Biochemist: What is the target, and where does the binder sit?

Structural biologist: It is a HIT family protein from Salinisphaera sp. The site combines helices and loops, with hydrophobic side chains among charged ones. Every structure and every effect on binding here is a model's prediction, not a measurement.

Biochemist: The target's sequence is MTPPVRIAPIVLYPEPTPMDINEQLLADCHMLGSLERASVLLHRNASVGWLILVVDTAAIDWHQLDDDEHARVAAQVRALSRFVANEFEADKLNVATLGNQVAQMHIHIIARHRNDPCWPRPVWGNLDQSSDYSATMIATLRDRLVGELGLETAGLA

The starting 89-residue minibinder is NERRRHDLYSAFRNLLIIIRHENKDISEEQLAALRENKRRSVDAAERRDEEGARRYFDRFMALVSTDSEAVREHAREAEEELESVFRRQ

The binder's N14, in helix 1, rests against the target's M137. Is binding lost with N14F?

Structural biologist: Yes, predicted binding declines. The ring reaches the target's A46, Y133 and M137, but the binder's R13 loses its hydrogen bond to the A46 backbone, and its I17 leaves M137. The bulk probably displaces useful neighbors.

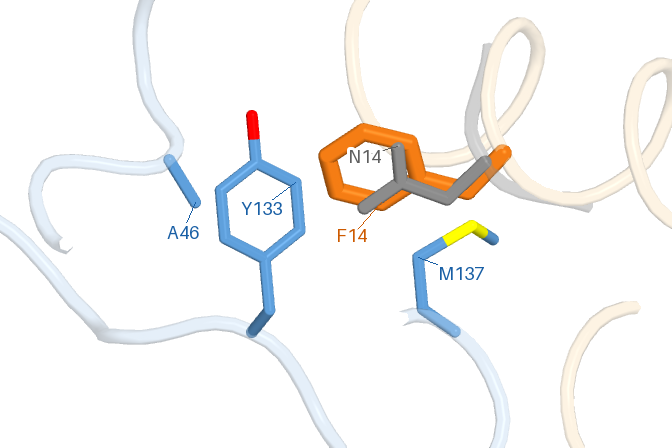
N14F, with the old side chain in gray, the new one in orange and the target's A46, Y133 and M137 in blue. Throughout, dashed lines are the polar contacts of just the one model drawn; the text counts only contacts that most of the models share.

Biochemist: Any binding benefit from N14G, removing that side chain beside M137?

Structural biologist: None. It's a predicted liability, and the model cannot place the binder reliably. Glycine offers M137 no side chain and may loosen the helix.

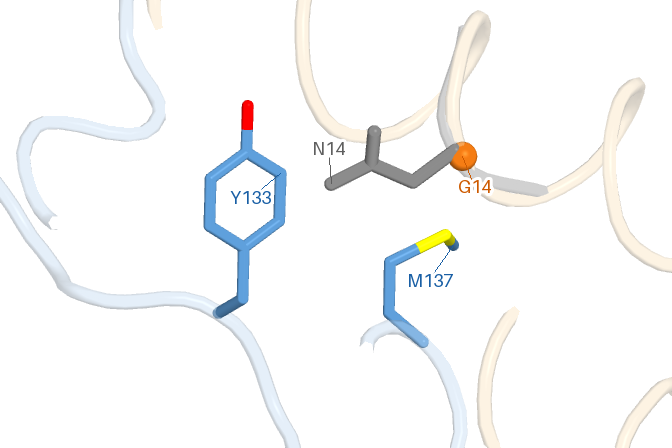
N14G, with the target's Y133 and M137.

Biochemist: The binder's H21, also in helix 1, meets the target's T140, D143 and R144. True or false: H21W makes it a weaker binder.

Structural biologist: True, it is predicted to be weaker, with no trustworthy binding arrangement. Tryptophan may be too large for this polar spot.

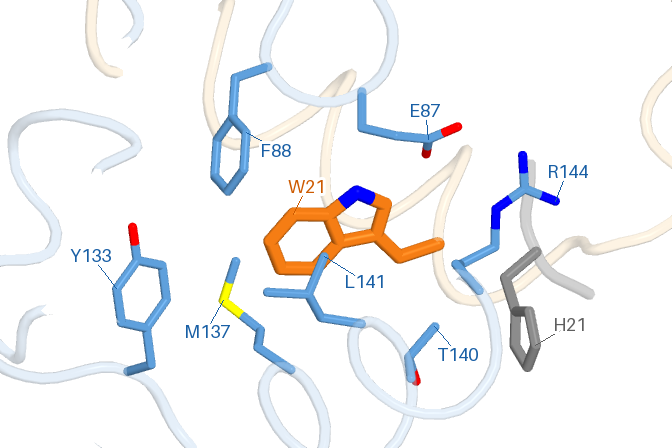
H21W, with target residues including T140, L141 and R144.

Biochemist: Early in helix 1, the binder's H6 hydrogen-bonds to the target's N115 backbone and touches D116 and P117. True or false: H6N would boost affinity.

Structural biologist: False; predicted affinity stays about level. Asparagine keeps only the P117 contact, so the others seem dispensable. The starting design remains the incumbent, our best so far.

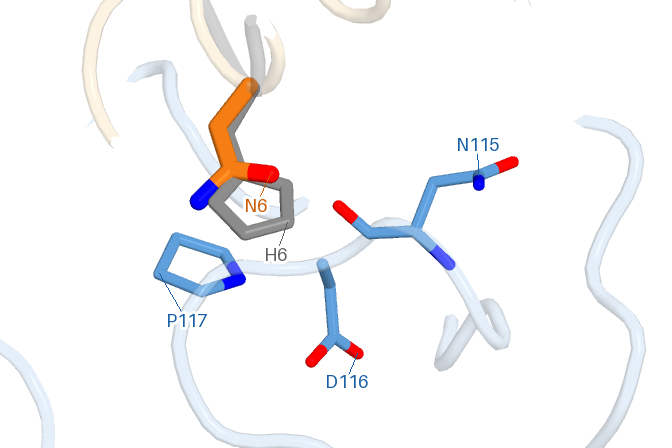
H6N, with the target's N115, D116 and P117.

Biochemist: In helix 2, the binder's R35 forms a salt bridge with the target's E89. Say we engineered in R35K. Gain, loss, or no real change?

Structural biologist: A large predicted gain, making this the new incumbent. Lysine touches E89 without the salt bridge, and the binder's I17 now reaches the target's L141. Perhaps the slimmer side chain lets helix 1 settle in, though the contacts hardly explain so large an effect.

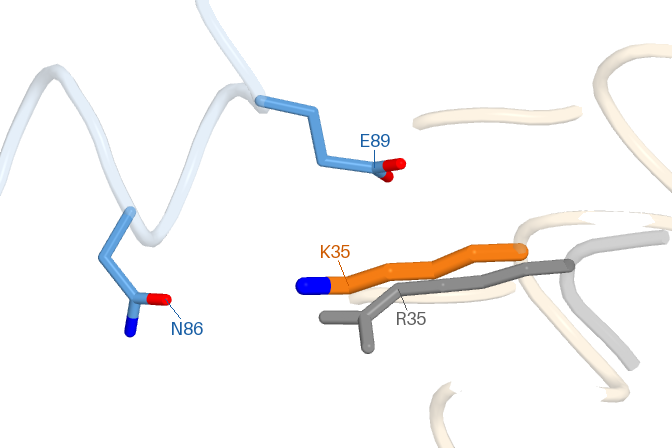
R35K, with the target's N86 and E89.

Biochemist: The binder's L16, in helix 1, only grazes the target's E89. I only have budget for variants that improve binding. Does L16A qualify?

Structural biologist: It doesn't; predicted binding drops sharply. Alanine makes no lasting target contact. Losing so faint a touch explains little, so leucine may support the binder's own fold.

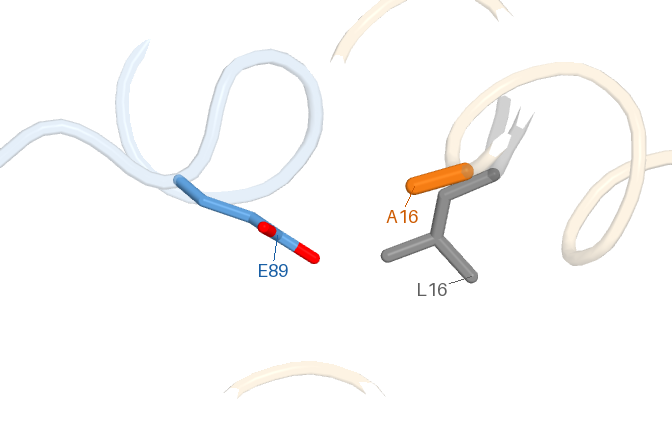
L16A, with the target's E89.

Biochemist: In the incumbent, Y9 of helix 1 hydrogen-bonds to the target's H113 and lies against H113 and N115. Is binding lost with Y9L?

Structural biologist: Yes, predicted binding falls steeply. Leucine still touches H113, but the hydrogen bond and N115 contact go, and the binder's I17 leaves the target's E87. A branched side chain may fit against histidine less well than a flat ring.

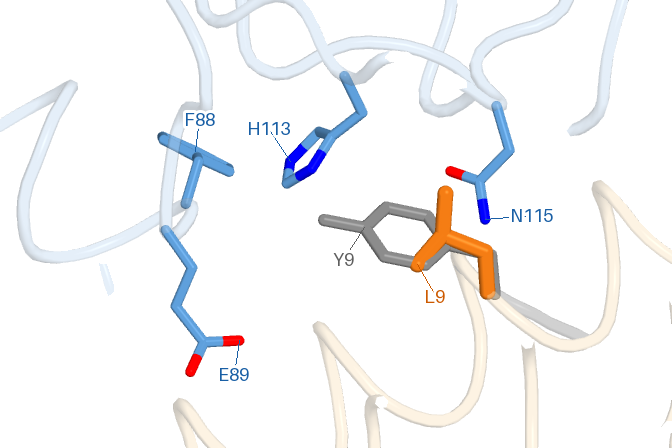
Y9L, with the target's F88, E89, H113 and N115.

Biochemist: The binder's K38, in helix 2, makes a salt bridge with the target's E89. Any binding benefit from K38W?

Structural biologist: None; the model calls it a liability. Tryptophan leans on E89, while the binder's R20 and K35 gain salt bridges to it. These apparently cannot replace a positive charge at position 38.

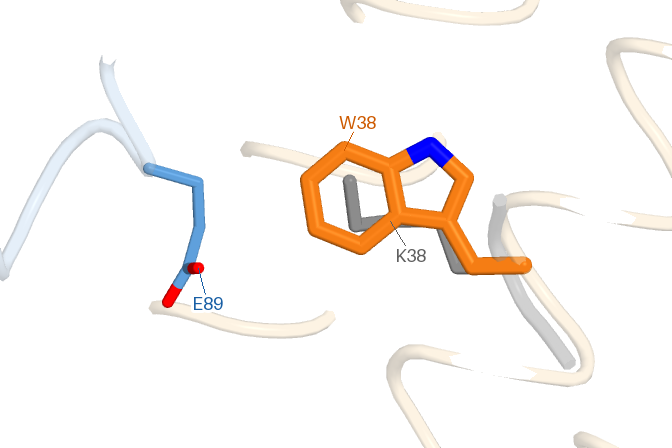
K38W, with the target's E89.

Biochemist: The binder's S10, in helix 1, just brushes the target's A46 and S47. True or false: S10V makes it a weaker binder.

Structural biologist: False, it becomes a stronger predicted binder and the new incumbent, retaining R35K. Valine nestles against S47, and the binder's H6 now touches S47 and hydrogen-bonds to its backbone. The small hydrophobic group probably fills a gap beside this loop.

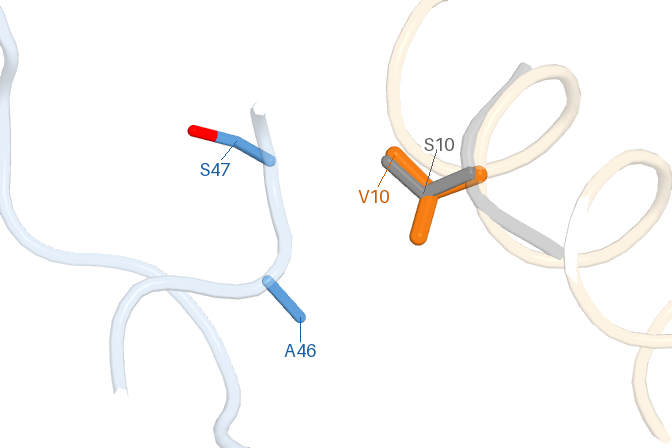
S10V, with the target's A46 and S47.

Biochemist: The binder's I18, in helix 1, sits against the target's M137 and T140. True or false: I18E would boost affinity.

Structural biologist: False; predicted affinity goes down. Glutamate keeps both contacts and hydrogen-bonds to T140, but holding a charge beside methionine likely costs more than that bond returns.

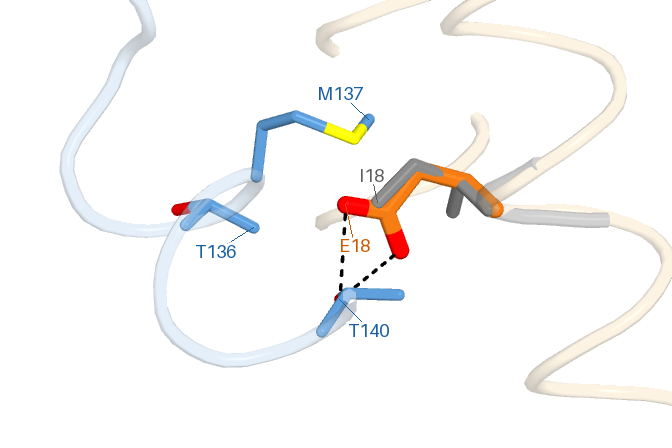
I18E, with the target's T136, M137 and T140.

Biochemist: In this incumbent, Y9 lies against the target's H113 without a hydrogen bond. Say this step introduces Y9F. Gain, loss, or no real change?

Structural biologist: No real change is predicted, so tyrosine stays. Phenylalanine keeps the H113 contact, and the binder's H6 gains a hydrogen bond to the target's N115 backbone. Together with Y9L, this suggests the ring matters more than the hydroxyl.

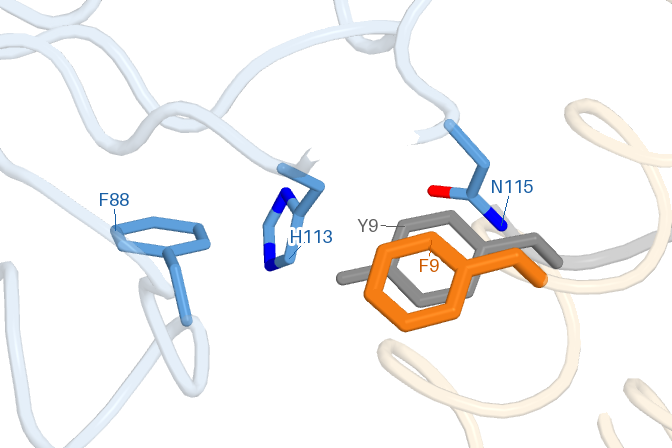
Y9F, with the target's F88, H113 and N115.

Biochemist: The binder's V42, in helix 2, has no persistent target contact. Does V42I earn a place in my budget?

Structural biologist: It doesn't; predicted binding is essentially flat. Isoleucine makes no steady contact either, so its extra carbon presumably goes unused.

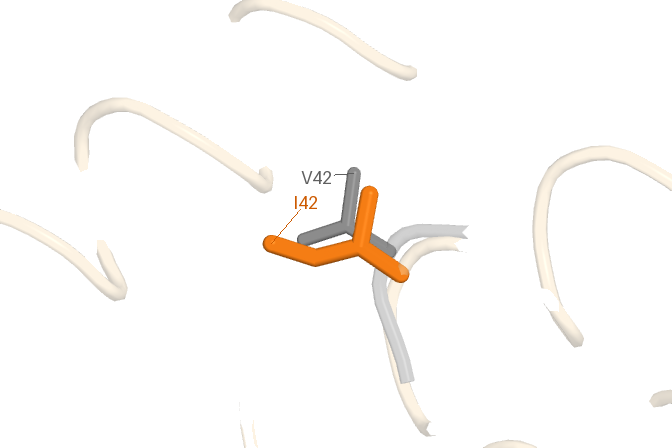
V42I, with no target residue close enough to draw.

Biochemist: Back to the binder's I18, against the target's M137 and T140. Is binding lost with I18N?

Structural biologist: Yes, modelled binding declines. Asparagine hydrogen-bonds to T140 but loses M137. Charged and neutral polar replacements both do worse, suggesting this spot prefers a hydrophobic side chain.

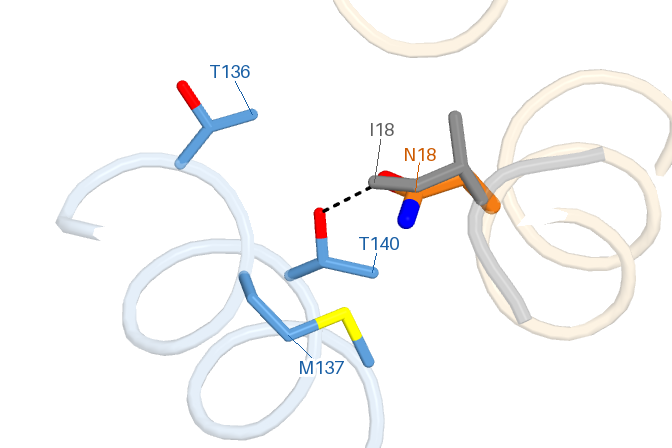
I18N, with the target's T136, M137 and T140.

Biochemist: The incumbent's R20, in helix 1, forms a salt bridge with the target's E87, near the like-charged R144. Any binding benefit from R20K?

Structural biologist: No benefit and no harm are predicted, so arginine stays. Lysine keeps the salt bridge and remains near R144, so the balance of attraction and repulsion probably changes little.

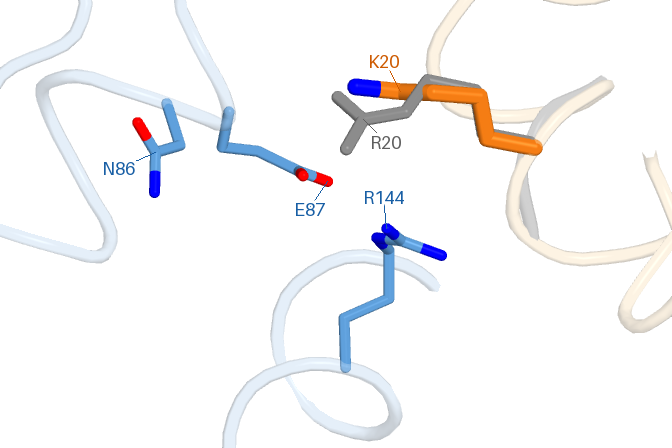
R20K, with the target's N86, E87 and R144.

Biochemist: The binder's R13, in helix 1, hydrogen-bonds to the target's A46 backbone and rests on F88. True or false: R13Y makes it a weaker binder.

Structural biologist: True, it is predicted to be much weaker. Tyrosine touches the target's F88, E89 and H113, but the A46 bond disappears, and the binder's H6 no longer rests against the target's S47. Arginine's long, flexible reach probably anchors this loop as a rigid ring cannot.

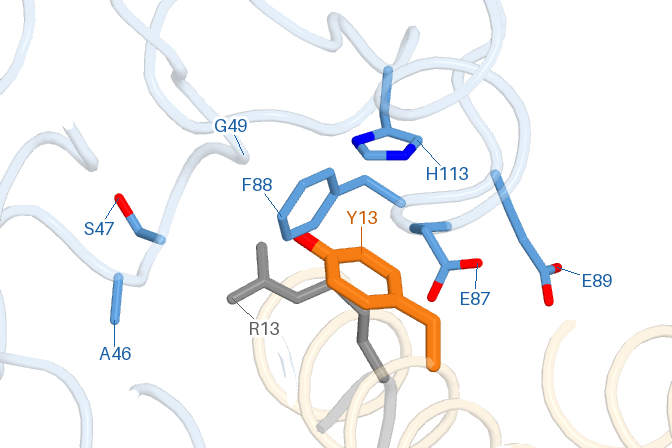
R13Y, with target residues including A46, F88, E89 and H113.

Biochemist: Which design comes out best?

Structural biologist: The one carrying R35K and S10V, predicted to bind far better than the start, with a confidently modelled interface. Its sequence is NERRRHDLYVAFRNLLIIIRHENKDISEEQLAALKENKRRSVDAAERRDEEGARRYFDRFMALVSTDSEAVREHAREAEEELESVFRRQ

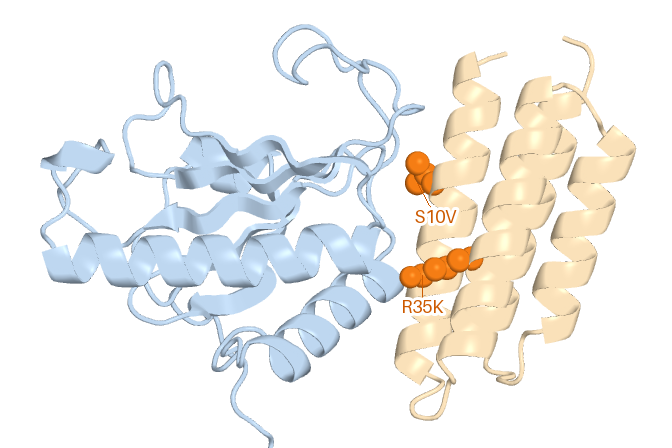
The final complex, with the target in pale blue, the binder in pale orange and the side chains at positions 10 and 35 as orange spheres.

Biochemist: So what does this target want from a binder?

Structural biologist: The predictions favor an interface carried by helix 1: an aromatic ring at binder position 9 against the target's H113, valine at 10 beside S47, and arginine at 13 reaching the A46 backbone. Further along, they favor asparagine at 14 by M137, leucine at 16, hydrophobic isoleucine at 18 over M137 and T140, and histidine at 21. The binder's I17 contacts the target's F88, M137 and L141, though no mutation tests it. In helix 2, lysines at 35 and 38 suit the target's E89. Positions 6, 20 and 42 tolerate the modest swaps tried.

They disfavor aromatic replacements at 13, 14, 21 and 38, trimming 14 or 16, losing the ring at 9, and polar residues at 18, even when the mutation adds contacts or a hydrogen bond.